Scientist: The site on this PB1 domain-containing protein from Schistosomatidae mixes greasy side chains with lysines, an arginine and exposed strand backbone. How does a small helical binder cover the nonpolar parts while satisfying the polar ones?

The target sequence is: MLAIKFFIYNPECSIPITYRLQWSLFKNMDWNKLIKKLHEITHKQYSGFTLTWNDGFHNCIITDVKDILRAVEYMQTKQLHHDDCLHIKVNSLPKSLPNENVFTISNSSK

The starting 66-residue minibinder is: SDAFDLLMMYMFFLDDLGITLSEEELRREFVAVLRDNGFGDLSEAEIDEIFRRAMEAFEEEQRARQ

Colleague: At the outset, it divides the job. Binder F13 and L17 in helix 1 lie against a largely nonpolar patch, with D16 beside them, while helix 2 meets the target's strands around K5, T18, R20 and Q22. Every structure and binding effect we discuss is computed, and none is measured. Each trial mutates the best binder so far, the parent, and is compared with it.

Scientist: What happens with L17V and I19G together?

Colleague: They give a poorer predicted binder. In the parent, L17 rests against target M29, K33 and L34, and I19, in the following loop, covers target L25. Both mutations remove nonpolar bulk, which plausibly loosens that patch. The variant has no reliable pose, though, and the two effects cannot be separated.

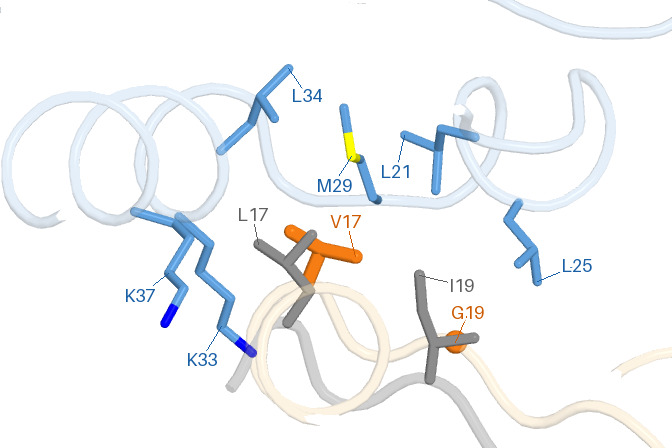
L17V and I19G near target L21, L25, M29, K33, L34 and K37, with old side chains gray, new ones orange and target residues blue. Only one of the repeated predictions is pictured each time, with dashes for its possible hydrogen bonds; the text follows the consensus of the predictions, so the two can differ.

Scientist: And E29K, in helix 2?

Colleague: That is a much poorer predicted binder. E29 forms a salt bridge with target R20 and a hydrogen bond with target Q22. Lysine puts a positive charge beside the arginine, so attraction probably turns into repulsion, and no convincing complex emerges.

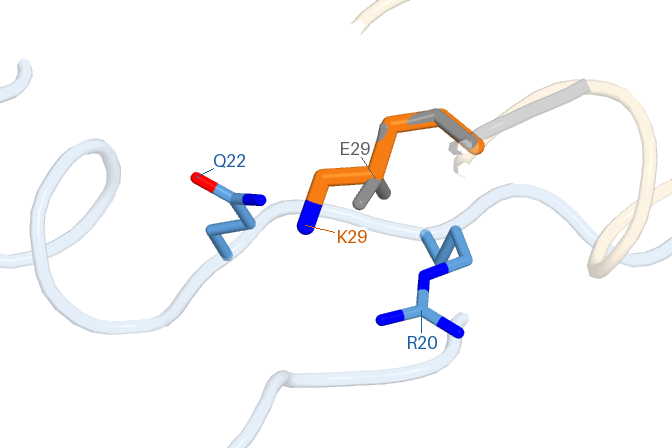
E29K laid onto the parent's pose, with target R20 and Q22.

Scientist: How does L17Y fare?

Colleague: It too is a far poorer predicted binder, and its placement is uncertain. Leucine fits among target M29, K33 and L34, whereas tyrosine brings a larger, rigid ring and a polar hydroxyl. I infer that this spot cares about shape as well as greasiness.

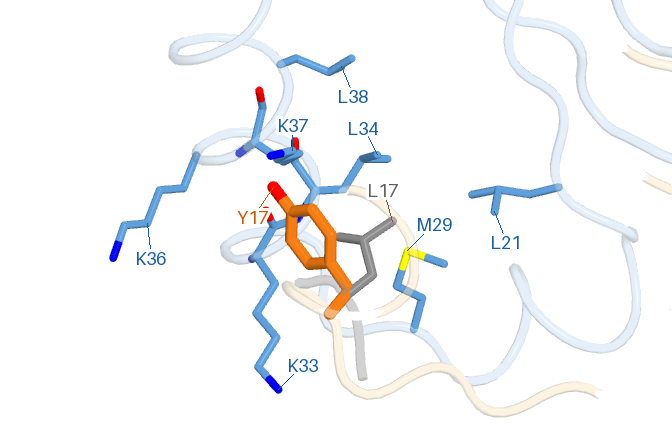
L17Y superimposed on the parent's pose, among target L21, M29, K33, L34, K36, K37 and L38.

Scientist: What about M9V with D36G?

Colleague: The pair makes a much poorer predicted binder. M9 in helix 1 only grazes target Y19, but D36 in helix 2 lies against target K5 and T18 and pairs its charge with K5. Glycine cannot keep that salt bridge, and both new residues suit helices less well. Either mutation could contribute, and there is no dependable pose to inspect.

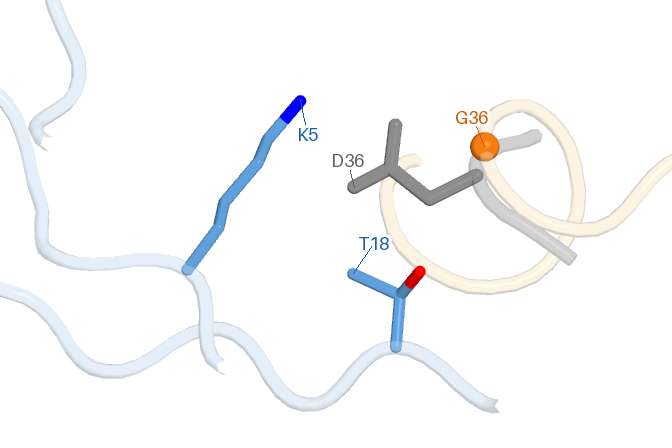
D36G beside target K5 and T18.

Scientist: What does V31A do?

Colleague: It leaves an about equally good predicted binder, and the parent stays. Neither valine nor alanine at this helix 2 position keeps in contact with the target, so the interface has little to lose.

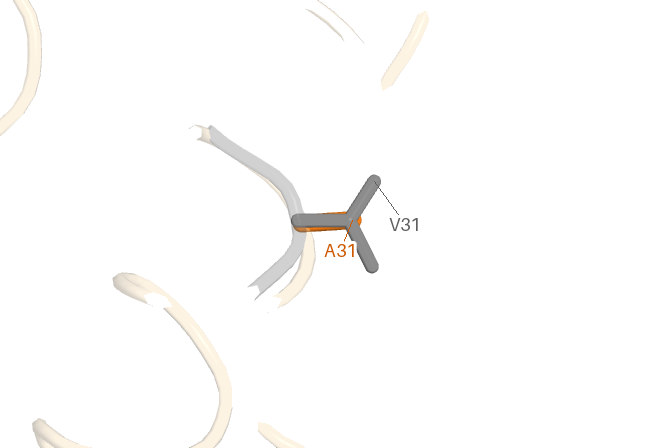
V31A, with no target residue close enough to be drawn.

Scientist: Suppose we combine E29Q and A32S?

Colleague: We get a poorer predicted binder, without a trustworthy pose. Glutamine can still make hydrogen bonds, but it lacks the charge that pairs E29 with target R20. Serine adds a hydroxyl where A32 touches that same arginine. Both may weaken helix 2's hold on it.

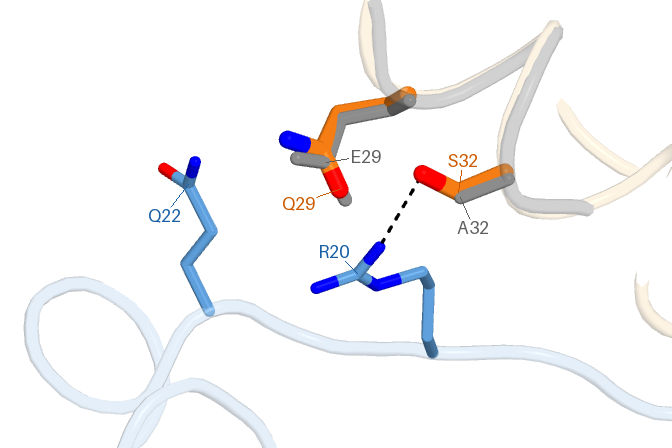
E29Q and A32S with target R20 and Q22.

Scientist: And L17P with D36N?

Colleague: A far poorer predicted binder results. Proline tends to disrupt helices and replaces the leucine that meets target M29, K33 and L34. Asparagine keeps roughly the shape of D36 but gives up the charge facing target K5. Both are plausible causes, and the variant's position on the target is unresolved.

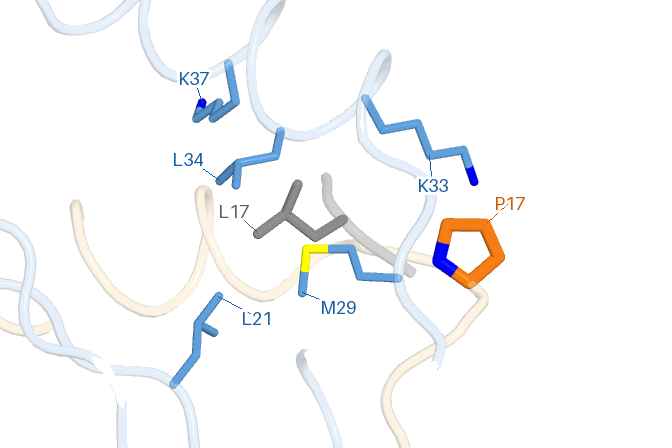
L17P placed on the parent's pose, near target L21, M29, K33, L34 and K37.

Scientist: How about D16F?

Colleague: This variant is a much poorer predicted binder and finds no clear pose. D16 lies against target K37 and forms a salt bridge with it, while sitting near the like charge of target E40. Phenylalanine removes both the attraction and the repulsion and puts a large ring among charged groups. The pairing with lysine seems worth more than relief from the glutamate.

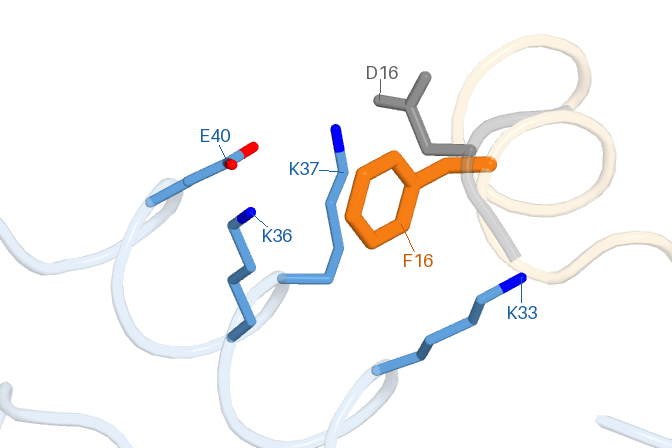
D16F near target K33, K36, K37 and E40.

Scientist: What comes of V33G?

Colleague: It yields a far poorer predicted binder. V33 presses against target R20, and glycine leaves no side chain to do that. Glycine may also make helix 2 more flexible. With the docking uncertain, I cannot distinguish lost packing from a weakened helix.

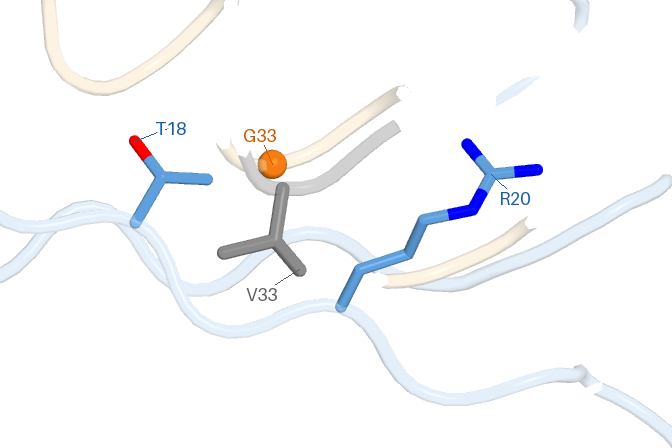
V33G beside target T18 and R20.

Scientist: What about A32L?

Colleague: That makes a better predicted binder, and it becomes the parent. Alanine and leucine both contact target R20, so the partner is unchanged. Arginine has a hydrocarbon stem beneath its charged tip, and the larger leucine probably covers more of it while binder E29 keeps its salt bridge.

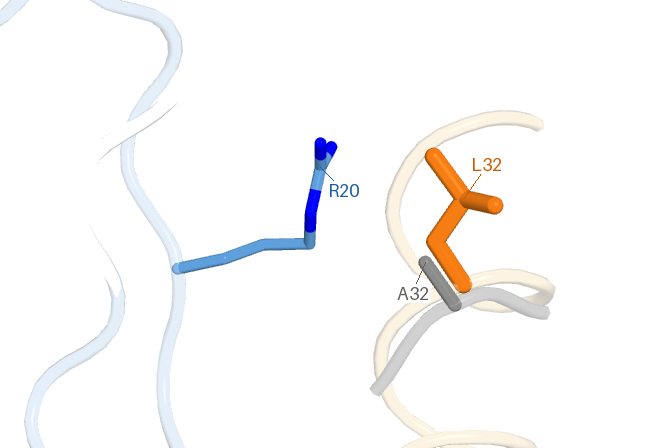
A32L beside target R20.

Scientist: On that parent, what does I19V do?

Colleague: It is much the same as a predicted binder, so I19 stays. Isoleucine sits against target L25, whereas the shorter valine only brushes target L21, L25 and M29. This loop position apparently tolerates a small trim.

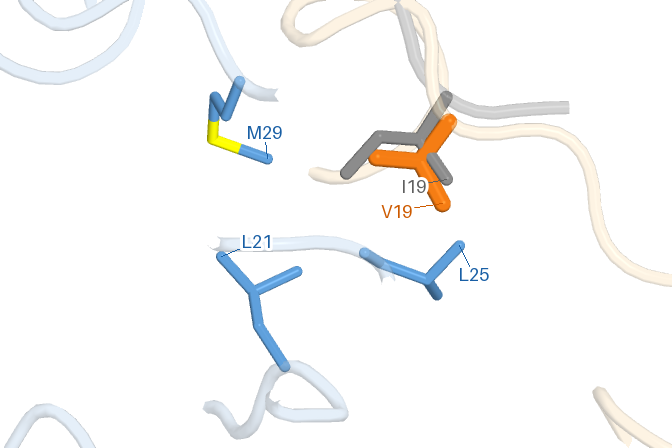
I19V with target L21, L25 and M29.

Scientist: And M9L with E29F?

Colleague: Together they make a much poorer predicted binder, with no settled pose. M9 has only glancing contact with target I17 and Y19. Phenylalanine at 29 can supply neither the salt bridge to target R20 nor the hydrogen bond to target Q22. That loss fits the earlier trials at 29, although M9L may contribute.

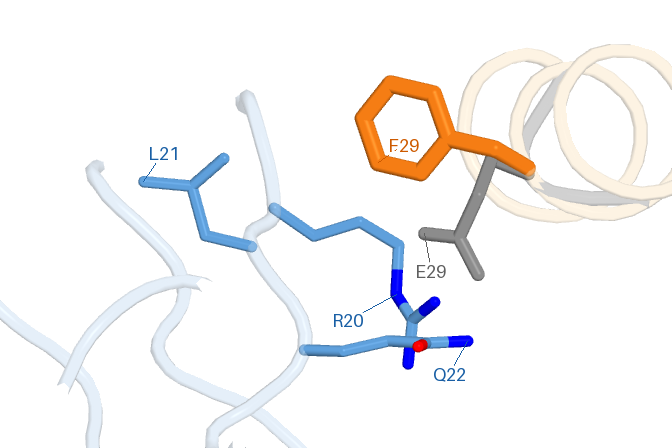
E29F overlaid on the parent's pose, with target R20, L21 and Q22.

Scientist: How do D16E and R28N fare?

Colleague: The result is a far poorer predicted binder. E16 still lies against target K37 and remains near target E40, but the salt bridge is gone. The extra methylene may carry the charge out of position. Residue 28 in helix 2 has no lasting target contact in either form, though asparagine could affect the helix, so D16E is only the likelier cause.

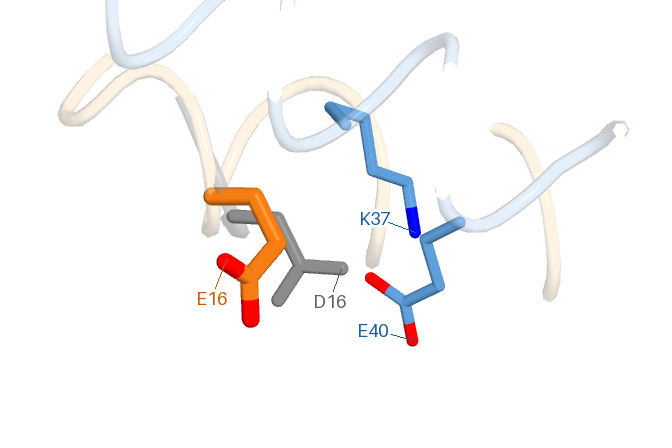
D16E with target K37 and E40.

Scientist: What about R28K with N37M?

Colleague: That combination is a poorer predicted binder. Residue 28 again stays off the target. N37, in helix 2, hydrogen-bonds to the backbone of target T18, and methionine trades that bond for packing against target P16, I17 and T18. Binder E29 gains packing on target R20, but binder V33 loses it, and binder Y10 no longer rests on target Y19. Wider nonpolar contact seems a poor substitute for the backbone bond, though N37M is not isolated here.

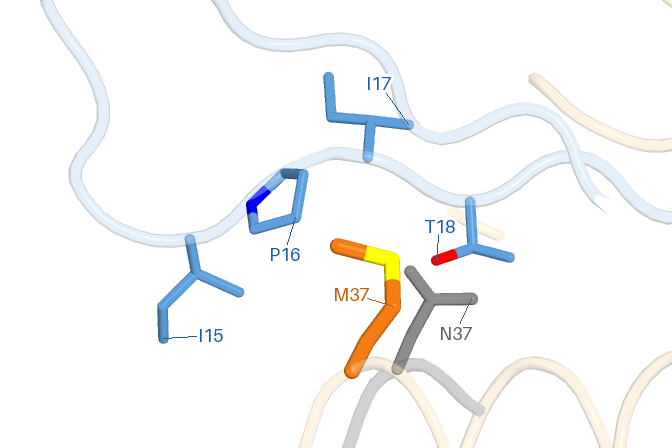
N37M near target I15, P16, I17 and T18.

Scientist: What happens with M9G and M55L?

Colleague: They produce a better predicted binder, and both carry forward. M9 skims target I17 and Y19, while glycine skims only Y19. Residue 55, in helix 3, makes no sustained target contact either way. Binder F13 now also reaches target L34, perhaps because helix 1 settles differently, but neither mutation can take the credit alone.

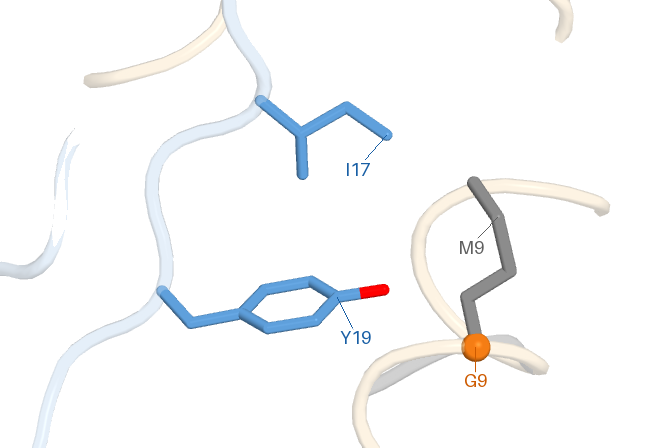
M9G beside target I17 and Y19.

Scientist: And G9L with E29D?

Colleague: This time we have a much poorer predicted binder. Leucine at 9, like glycine, hardly meets target Y19. The shorter D29 keeps the hydrogen bond to target Q22 but loses its packing there and the salt bridge to target R20, which pairs with binder D36 instead. Binder Y10 loses its packing on target Y19, and binder F13 and L17 lose theirs on target L21. Glutamate's reach probably matters, though added bulk at 9 could also shift helix 1.

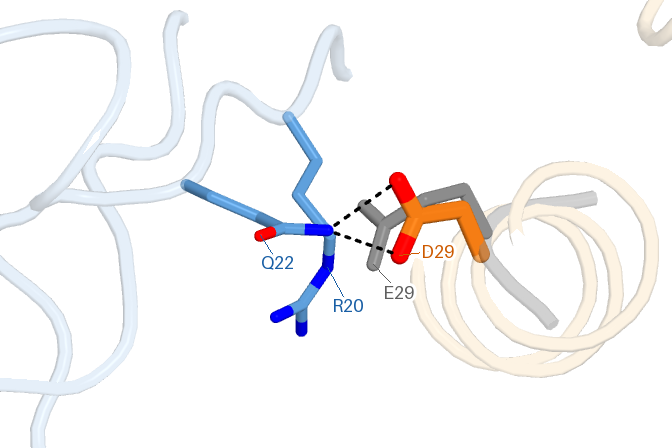
E29D with target R20 and Q22.

Scientist: What do F30N and Q62V do?

Colleague: They give a better predicted binder, which becomes the parent. Neither position, 30 in helix 2 or 62 in helix 3, holds a contact with the target before or after. An effect on the binder's own fold is possible, but the contacts do not explain the gain.

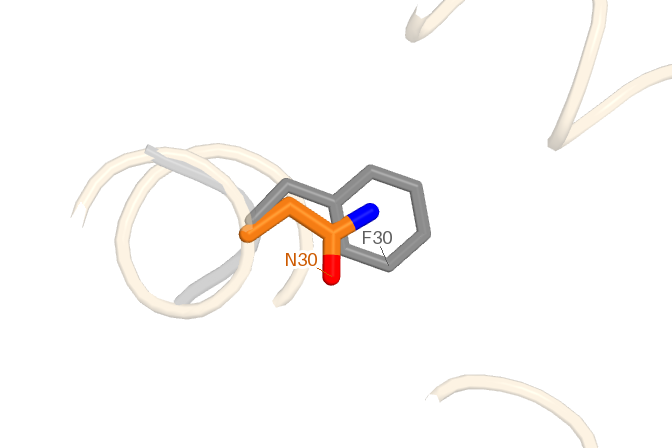
F30N, with no target residue near enough to be drawn.

Scientist: Which design is best overall?

Colleague: That last one, carrying M9G, F30N, A32L, M55L and Q62V. It is a far better predicted binder than the start, and its interface is modelled with confidence.

Its sequence is: SDAFDLLMGYMFFLDDLGITLSEEELRRENVLVLRDNGFGDLSEAEIDEIFRRALEAFEEEVRARQ

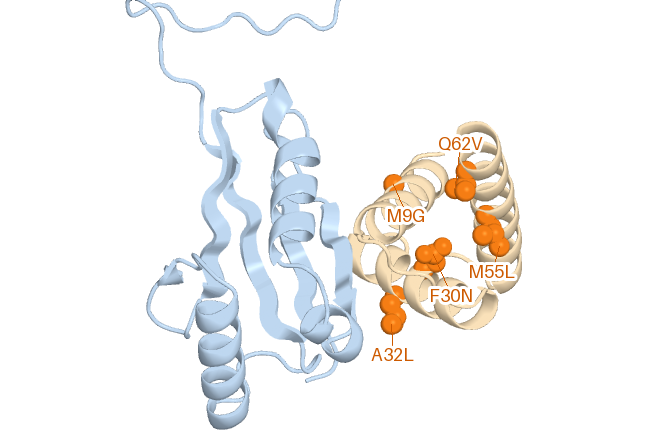
The final complex, with the target pale blue, the binder pale orange and side chains that differ from the start as orange spheres.

Scientist: So what does this target want from a binder?

Colleague: In helix 1, the predictions favor leucine at 17 against target L21, M29, K33 and L34, and aspartate at 16 paired with target K37. Binder F13 spans target Y19, L21, L34, K37 and I41, while binder Y10 lies on target Y19 and R20 and hydrogen-bonds to the R20 backbone. Both aromatics look central, though no trial changes them. Loop position 19 accepts isoleucine or valine near target L25.

In helix 2, they favor surrounding target R20 with glutamate at 29 for charge and reach, and leucine at 32 and valine at 33 for packing. Aspartate at 36 facing target K5 and asparagine at 37 bonded to the target T18 backbone also look worth keeping, on evidence from paired mutations only.

The predictions argue against a positive charge at 29, a large ring at 16 or 17, and glycine at 33. They also suggest caution with swaps that look conservative, since aspartate and glutamate keep the same charge yet lose these salt bridges when exchanged.